# Shaping a minibinder against a PPOX class enzyme

The target is a PPOX class probable F420-dependent enzyme from Actinomycetes.

Target sequence: MRGWADQRGERPALLGHGSWPTARVASSTVELTSHLPPSDRERVEARLRQNLMAWLTTVRPDGQPISVPVWFLMRDDASILIYSQPGKQKLHNIAANSRVSLGLDVTDIGRNIVRMEGIARVVDNEPAADRHPGYLAKYTERIAALFGTPERFAELFSTAVVVTPTKLHI

Starting binder: SVIEKLYSLPELTKEEFFEVYDMFGKELKENGFSDKEVEKYSKMLLEAYKRMEAEPGGFSEKESRARNRELVIDFVLLVLEGN

Predicted starting complex, target first:
Amino acid sequence: MRGWADQRGERPALLGHGSWPTARVASSTVELTSHLPPSDRERVEARLRQNLMAWLTTVRPDGQPISVPVWFLMRDDASILIYSQPGKQKLHNIAANSRVSLGLDVTDIGRNIVRMEGIARVVDNEPAADRHPGYLAKYTERIAALFGTPERFAELFSTAVVVTPTKLHI
Amino acid sequence: SVIEKLYSLPELTKEEFFEVYDMFGKELKENGFSDKEVEKYSKMLLEAYKRMEAEPGGFSEKESRARNRELVIDFVLLVLEGN
């Protein structure tokens, strides 16, 4: 980023503020949670591995945030894999504005908060869901019950989105 | 809404499933899904319920109804609410 407009480059003086950022992305789940006390790290990492549903917040082109439920796989390199049906609003939003939030469910009093900020991209270099062993390991029982086979799920949820988290909060 | 109805139930009986099934089809239409999409997703939900009923897995009837509720919630979240 760096040079907007740049720059070899000309950066406007506004970039000296640093406020808009290229937030440092985490390169591993350990790095993403390293700011937490040790007991919280274990709990948060377990939730990221085990929780089935997260809420993905994206921003429409008119500026309106929307939050929708997604299945997700937290990977060891800190990336998060989501398979979506094609043509959905969240995909359009991500294409126009890659900044997203991802939150796990909370209780009615806000206990057990896990939420992340990140950068989302629709990608074409992930295997289909029925050929992704880690994703299948997490969702096998739900896929079988709801869709019959991994192949039927992958045909429906054929668009891969990768979120690269930049911060995690509890 | 369908998801609010599901959350209001402690479990999901067969009668309640078909109530939800009808509501699901209506809500898909209201959210701009095409007639073909409504037919497709409604059929998929019905097929999922038939699989749930055919393979109860040794659960009591009450445990099966609770599990069915959770599975139908997952389907509705992914298909209807995940737009």
């Amino acid at each position: 980023m760096r040079g907007w407009a740049d720059q070899r480059g000309e950066r406007p003086a506004l970039l000296g503020h640093g406020s808009w950022p290229t937030a440092r992305v985490a390169s591993s789940t350990v790095e993403l949670t390293s700011h937490l006390p040790p007991s919280d790290r274990e709990r948060v990492e377990a939730r990221l591995r085990q929780n089935l549903m997260a809420w993905l917040t994206t921003v429409r082109p008119d500026g309106q945030p929307i939050s929708v439920p997604v299945w997700f796989l937290m990977r060891d390199d800190a990336s998060i894999l989501i398979y979506s049906q094609p043509g959905k609003q969240k995909l359009h939003n991500i294409a126009a504005n890659s900044r997203v939030s991802l939150g796990l469910d909370v209780t009615d009093i806000g206990r057990n908060i896990v939420r992340m900020e990140g950068i989302a991209r629709v990608v074409d270099n992930e295997p289909a869901a029925d050929r992704h062993p880690g994703y299948l390991a997490k969702y096998t029982e739900r896929i079988a019950a709801l869709f019959g086979t991994p192949e039927r799920f992958a045909e429906l949820f054929s668009t891969a989105v990768v979120v690269t988290p930049t911060k995690l909060h509890i | 809404s369908v998801i609010e109805k599901l959350y209001s139930l402690p479990e999901l009986t067969k009668e309640e499933f078909f109530e939800v099934y009808d509501m699901f089809g209506k809500e898909l239409k209201e959210n701009g899904f095409s007639d073909k999409e409504v037919e497709k997703y409604s059929k998929m939900l019905l097929e999922a319920y038939k699989r749930m009923e055919a393979e109860p897995g040794g659960f009591s009837e009450k445990e099966s109804r609770a599990r069915n509720r959770e599975l139908v919630i997952d389907f509705v979240l992914l298909v209807l609410e995940g737009n």

Every structure here is predicted, and every binding outcome is computed from those models rather than measured.

## 1. Positions 47, 48, 71 and 75

Q: What happens when the binder takes Glu47→Gly and Ala48→Gly in helix 3, with Leu71→Phe and Phe75→Met in helix 4?

A: This candidate is predicted to diminish binding sharply, so the starting design remains the current lead. Binder Gly47 loses the salt bridge to target Arg152, and binder Gly48 no longer rests against target Leu146. Both helix 4 positions keep their partners. Adjacent glycines may also loosen the helix, but no single swap can be blamed.

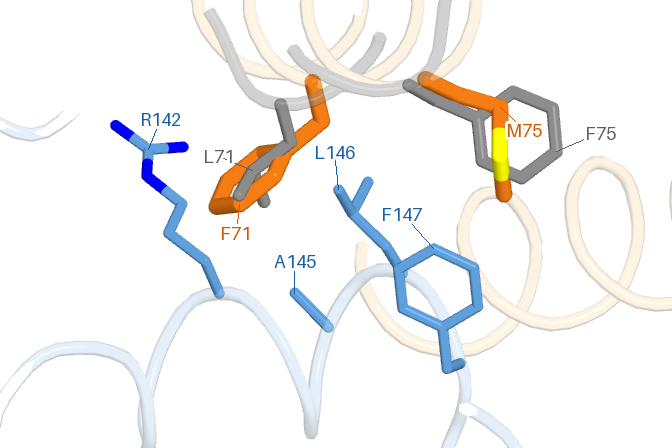
Leu71→Phe and Phe75→Met beside target Arg142, Ala145, Leu146 and Phe147, with old side chains gray, new ones orange and target residues blue. In every panel, a dashed line is a polar contact in that particular model; the text counts only contacts that most of the models share.

## 2. Position 78

Q: How does the binder fare with Leu78→Met alone, in helix 4?

A: The swap is predicted to diminish binding greatly and is dropped. Leucine nestles against the target's aromatic Trp71, Phe147 and Phe157. Methionine, also hydrophobic but unbranched and more flexible, keeps the other contacts and loses target Phe147. That loss need not be the cause.

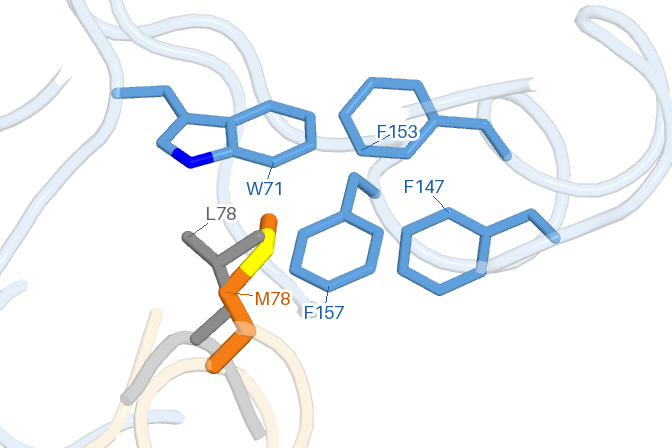
Leu78→Met with target Trp71, Phe147, Phe153 and Phe157.

## 3. Positions 40, 41, 44 and 82

Q: What about Lys40→Arg, Tyr41→Ile and Met44→Trp in the binder's helix 3, plus Gly82→Leu in its tail?

A: Together they are predicted to diminish binding severely, and the current lead stays. In that lead, binder Tyr41 hydrogen-bonds to target Gln85, binder Met44 lies against target Phe147 and Leu156, and the backbone of binder Gly82 bonds to target Lys90. Isoleucine lacks tyrosine's hydroxyl and tryptophan may be too bulky, but the candidate cannot be placed reliably enough to check either idea.

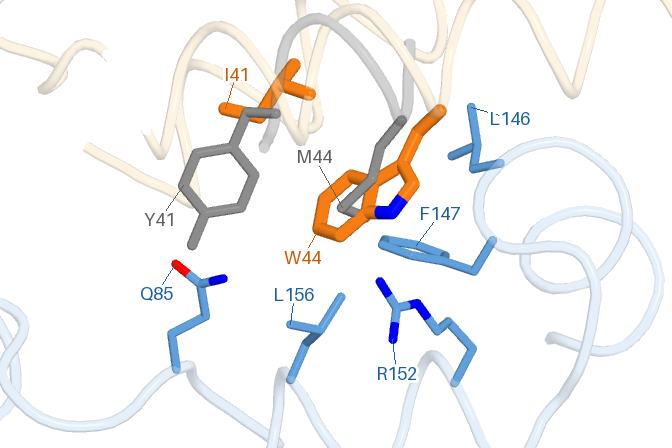
Met44→Trp and Tyr41→Ile with target Gln85, Leu146, Phe147, Arg152 and Leu156.

## 4. Position 82

Q: What does Gly82→Ser do in the binder's tail?

A: It is predicted to boost binding, and this candidate becomes the current lead. Serine keeps glycine's backbone hydrogen bond to target Lys90. It also touches target Pro69 and adds hydrogen bonds to that proline's backbone and to Lys90. A small hydroxyl can both donate and accept, which probably helps fasten the tail.

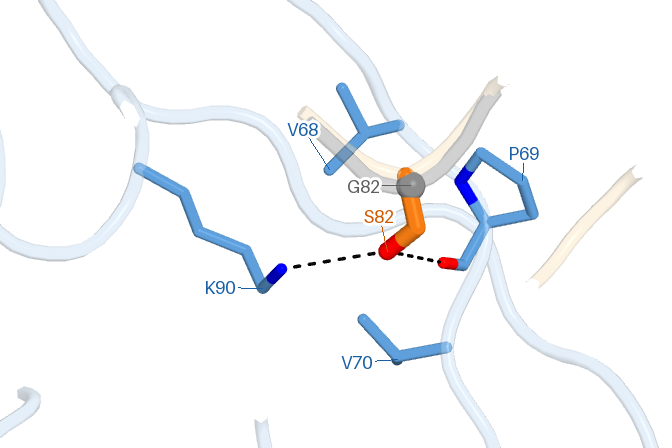
Gly82→Ser with target Val68, Pro69, Val70 and Lys90.

## 5. Position 28

Q: How does Leu28→Met, in the binder's helix 2, compare?

A: Predicted binding is about the same, so the swap is not kept. Neither hydrophobic side chain makes lasting contact with the target.

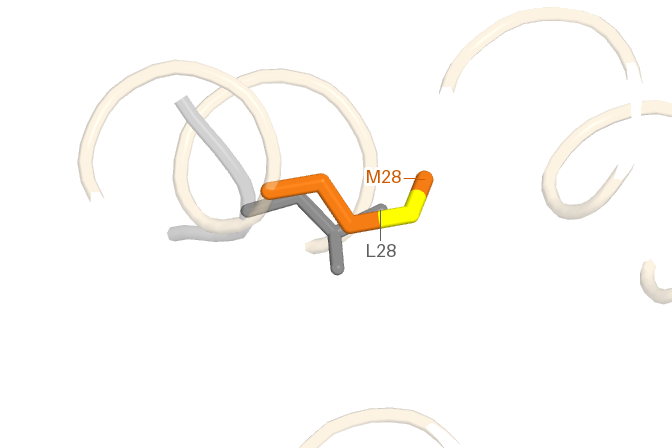
Leu28→Met, with no target residue near enough to draw.

## 6. Positions 74, 81, 82 and 83

Q: Suppose the binder takes Asp74→Asn and Glu81→Lys in helix 4, with Ser82→Asn and Asn83→Asp in the tail. What follows?

A: The set is predicted to diminish binding and is discarded. Binder position 74 trades its salt bridge with target Arg142 for contact with target Met53 and Trp71, including a hydrogen bond to the tryptophan. The tail keeps its hydrogen bonds, though binder Asn82 no longer sits snugly against target Pro69. Either loss could matter, as could the rearranged charges.

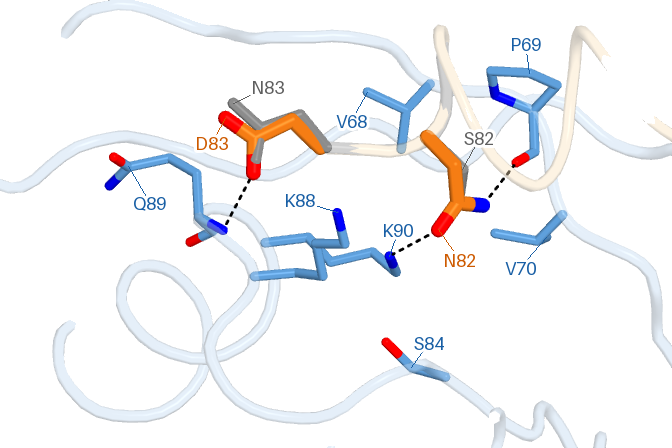
Ser82→Asn and Asn83→Asp with target Val68, Pro69, Val70, Ser84, Lys88, Gln89 and Lys90.

## 7. Positions 33, 77, 78 and 79

Q: What comes of Phe33→Met in a binder loop, with Leu77→Val, Leu78→Pro and Val79→Glu in helix 4?

A: These swaps are predicted to diminish binding steeply, and none is kept. In the current lead, binder Leu77 covers target Met53 and Pro69 while binder Leu78 meets the aromatic cluster. The candidate yields no trustworthy bound arrangement. Proline, which cannot donate a helical backbone hydrogen bond, is one plausible culprit.

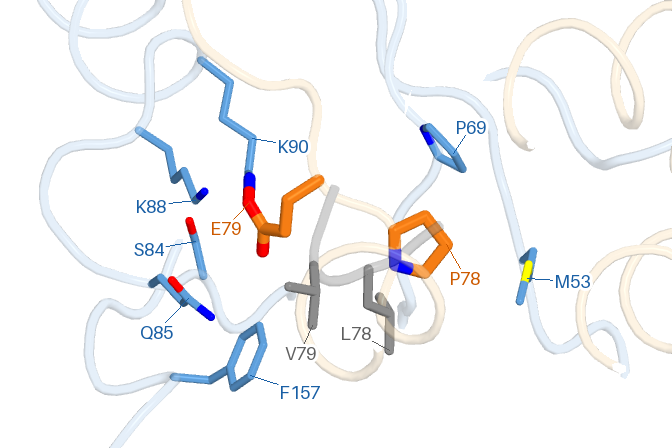
Leu78→Pro and Val79→Glu with target Met53, Pro69, Ser84, Gln85, Lys88, Lys90 and Phe157.

## 8. Position 78

Q: And Leu78→Lys by itself, in the binder's helix 4?

A: It is predicted to leave binding roughly unchanged, and leucine stays. Lysine still meets target Trp71 and Phe157, presumably through its long hydrocarbon stem, but loses target Phe147. Binder Asp74 gains a hydrogen bond to target Trp71, perhaps offsetting contacts lost elsewhere with target Met53 and Pro69. Methionine keeps the same aromatic partners and fares far worse, so those contacts do not explain the difference.

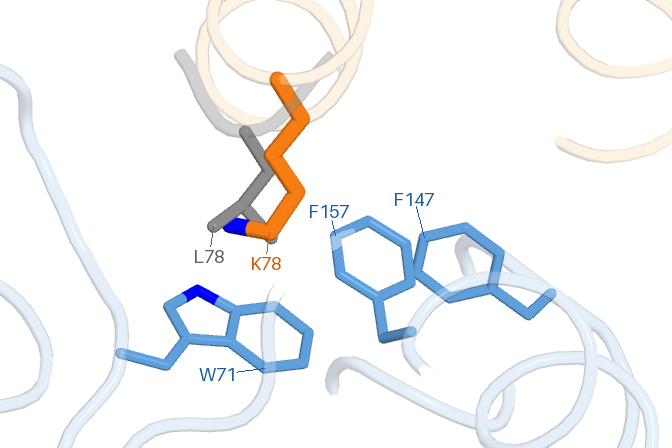
Leu78→Lys with target Trp71, Phe147 and Phe157.

## 9. Positions 71, 77, 78 and 82

Q: Where do Leu71→Phe, Leu77→Val and Leu78→Gln in helix 4, with Ser82→Glu in the tail, take the binder?

A: They are predicted to diminish binding markedly, so the current lead holds. Binder Phe71 additionally reaches target Glu141, but binder Val77 and Gln78 lose target Met53 and Phe147, respectively. Binder Glu82 turns to target Gln89, giving up serine's bonds to target Pro69 and Lys90. The rearranged tail may contribute, though its effect is not isolated.

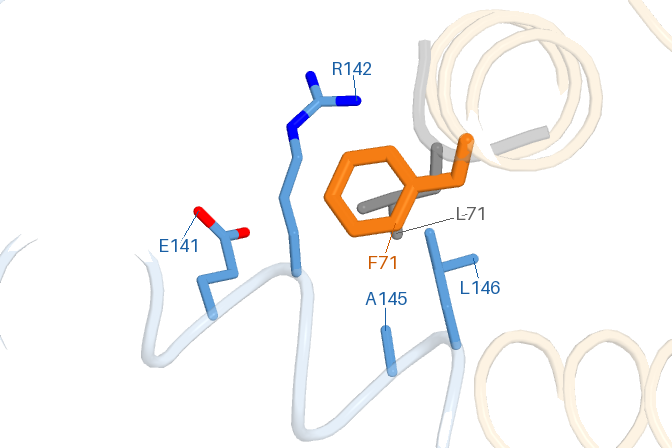
Leu71→Phe with target Glu141, Arg142, Ala145 and Leu146.

## 10. Positions 40, 77, 78 and 83

Q: What if the binder combines Lys40→Arg in helix 3, Leu77→Phe and Leu78→Ser in helix 4, and Asn83→Ile at its end?

A: This combination is predicted to diminish binding heavily and is set aside. No dependable model of the complex emerges. Serine is probably too small and polar to replace leucine against the target's aromatic cluster, and isoleucine cannot reproduce the side-chain hydrogen bond from binder Asn83 to the backbone of target Gln89.

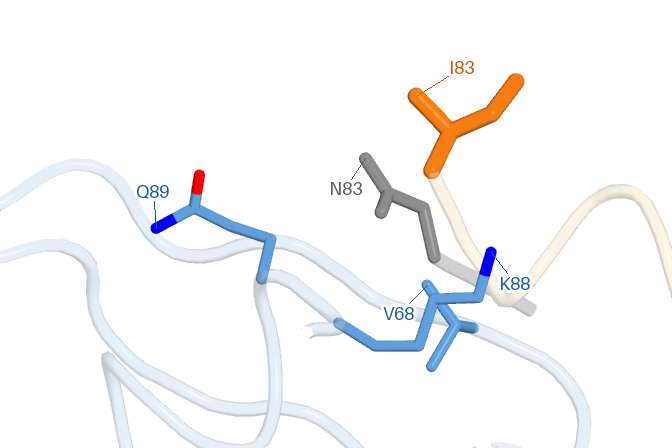
Asn83→Ile, laid onto the earlier design's pose, with target Val68, Lys88 and Gln89.

## 11. Position 50

Q: What is the effect of Lys50→His in the binder's helix 3?

A: Modelled binding holds steady, and lysine is retained. Although this helix lies along the target, neither side chain at this position engages it consistently.

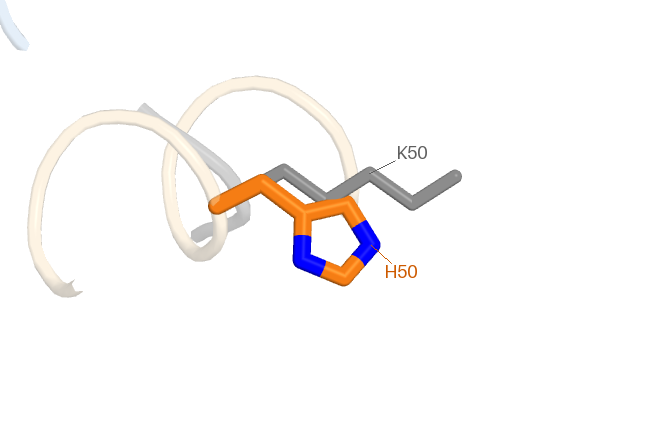
Lys50→His, with no target residue close enough to show.

## 12. Position 7

Q: How about Tyr7→Gln in the binder's helix 1?

A: Essentially no change in binding is predicted, and the swap is left behind. Neither the aromatic ring nor the amide has a stable partner on the target.

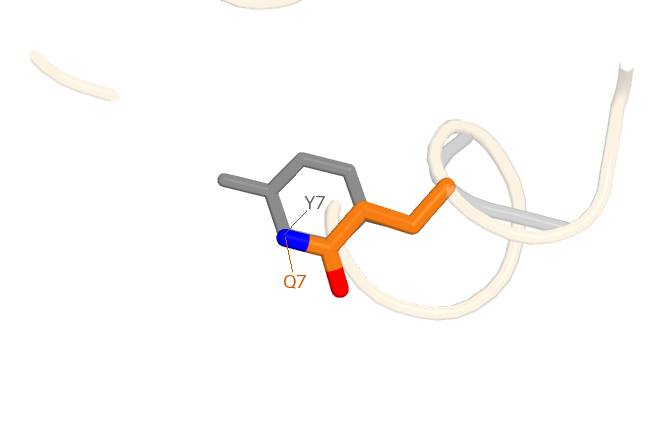
Tyr7→Gln, with no target residue within drawing range.

## 13. Positions 51, 71, 77 and 81

Q: What results from Arg51→Tyr in the binder's helix 3, with Leu71→Tyr, Leu77→Ile and Glu81→Tyr in helix 4?

A: The candidate is predicted to diminish binding substantially and is not adopted. Binder Arg51 hydrogen-bonds to the backbone of target Ala144, Ala145 and Leu146, at a helix end where exposed carbonyls suit a positive donor. Tyrosine merely leans on target Ala145. That loss may outweigh the new hydrogen bonds from binder Tyr71 to target Glu141 and Arg142. Binder positions 77 and 81 keep their partners.

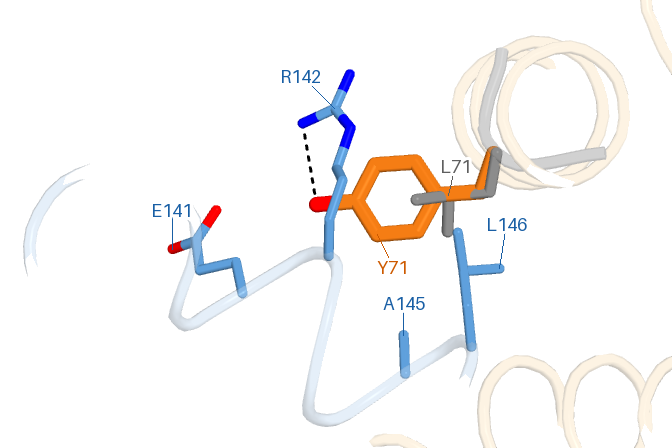
Leu71→Tyr with target Glu141, Arg142, Ala145 and Leu146.

## 14. Position 77

Q: What does Leu77→Asn alone do in the binder's helix 4?

A: This one swap is predicted to diminish binding sharply, so it is rejected. Asparagine keeps leucine's contact with target Pro69 but loses target Met53. Binder Ser82 also loses its hold on target Pro69 and its side-chain bond to target Lys90. A small amide probably suits this nonpolar patch poorly, and the disturbance seems to spread to the tail.

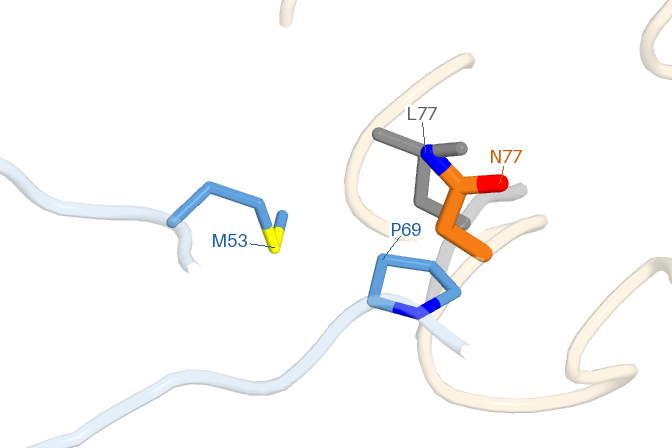
Leu77→Asn with target Met53 and Pro69.

## 15. Position 81

Q: How does the binder respond to Glu81→Leu at the end of helix 4?

A: Binding is expected to stay about level, and the current lead is unchanged. Both side chains rest on target Pro69, suggesting that this contact does not need a charge. Binder Leu78 gains contact with target Val70, to no evident benefit.

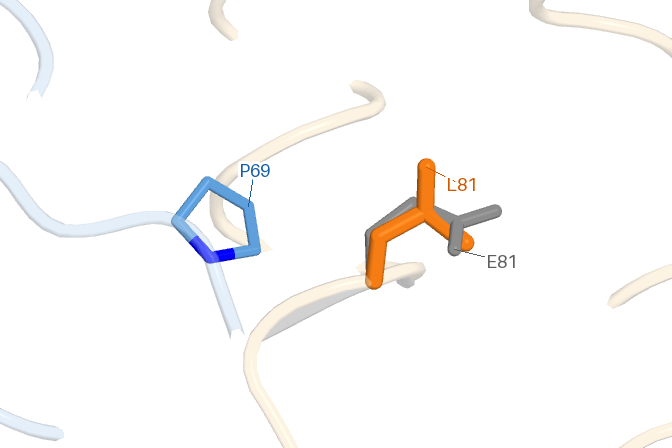
Glu81→Leu with target Pro69.

## 16. Positions 20, 77, 79 and 81

Q: What about Val20→Ala in the binder's helix 2, with Leu77→Tyr, Val79→Ile and Glu81→Tyr in helix 4?

A: The group is predicted to boost binding, and all four swaps pass into the current lead. Binder Tyr77 keeps target Met53 and Pro69 and extends to target Trp55. Binder Tyr81 stays on target Pro69, while the binder's Ile79 only grazes the surface and its Ala20 has no lasting contact. Broader coverage by the ring at 77 is a plausible explanation, but no candidate tests it alone.

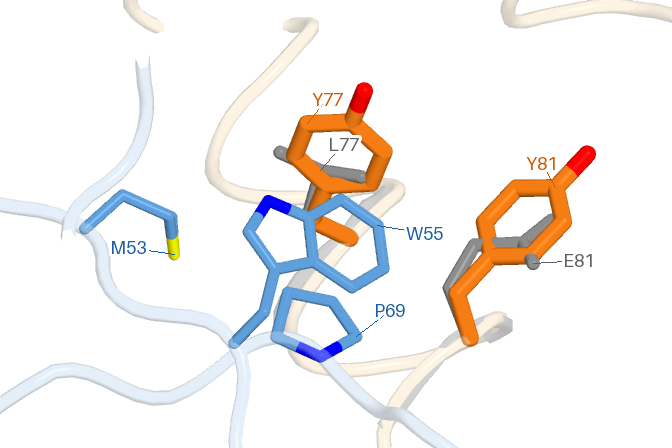
Leu77→Tyr and Glu81→Tyr with target Met53, Trp55 and Pro69.

## 17. Positions 41, 51, 70 and 78

Q: What follows from Tyr41→Phe and Arg51→Glu in the binder's helix 3, with Glu70→Gln and Leu78→Lys in helix 4?

A: They are predicted to diminish binding greatly, and the current lead stands. The candidate's placement is too uncertain to read contacts from. Phenylalanine lacks the hydroxyl for bonding to target Gln85, and glutamate cannot donate arginine's hydrogen bonds to the target backbone. Leu78→Lys alone is tolerated in an earlier lead, which suggests that the other swaps, or the combination, are responsible.

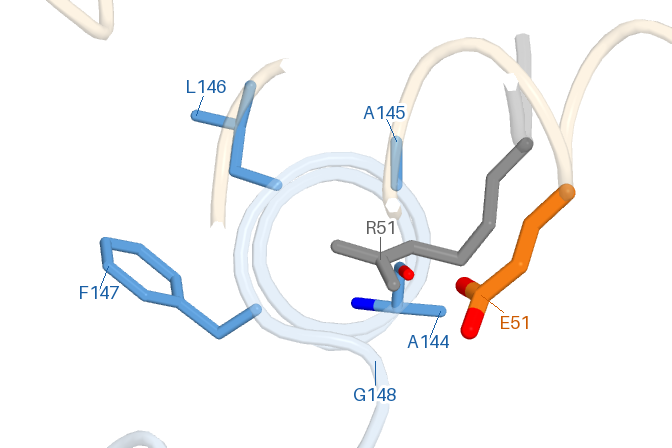
Arg51→Glu, laid onto the earlier design's pose, with target Ala144, Ala145, Leu146, Phe147 and Gly148.

## What this target wants

The best design is candidate 16, which carries Val20→Ala, Leu77→Tyr, Val79→Ile, Glu81→Tyr and Gly82→Ser. It is predicted to bind far better than the start, with a confidently modelled interface.

Final binder: SVIEKLYSLPELTKEEFFEAYDMFGKELKENGFSDKEVEKYSKMLLEAYKRMEAEPGGFSEKESRARNRELVIDFVYLILYSN

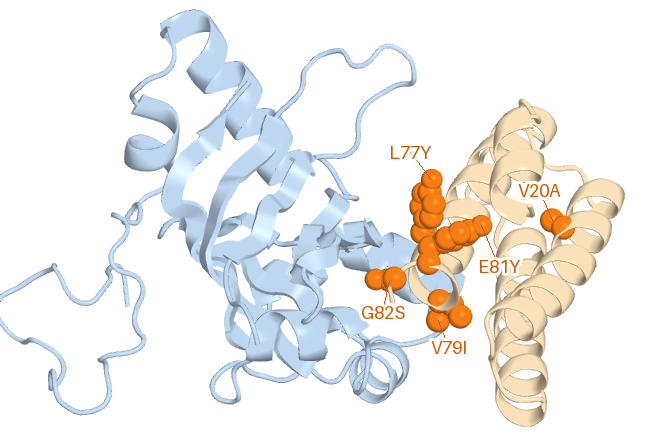
The whole final complex, with the target pale blue, the binder pale orange and side chains that differ from the start as orange spheres.

The predictions favor a hydrophobic center, with binder Met44, Ala48, Leu71 and Phe75 gathered around target Leu146 and Phe147. Leucine is a sound choice at binder position 78, facing target Trp71 and Phe157, although lysine alone is tolerated there. Binder position 77 appears to want a broad nonpolar face, such as tyrosine's ring, over target Met53, Trp55 and Pro69. Binder position 81 is more permissive.

Around that center, the favored designs keep specific polar partners. Binder Glu47 and Asp74 pair with target Arg152 and Arg142, binder Tyr41 bonds to target Gln85, and binder Arg51 donates to the end of a target helix. In the tail, binder Asn83 holds the backbone of target Gln89 and Lys90, while serine at 82 gives the only predicted gain traceable to a single swap.

The predictions argue against methionine at binder position 78 and asparagine at 77. Less certainly, because those swaps come in groups, they also disfavor glycine or proline within the contacting helices, larger side chains at 82, and removal of the salt bridges or the binder's Arg51.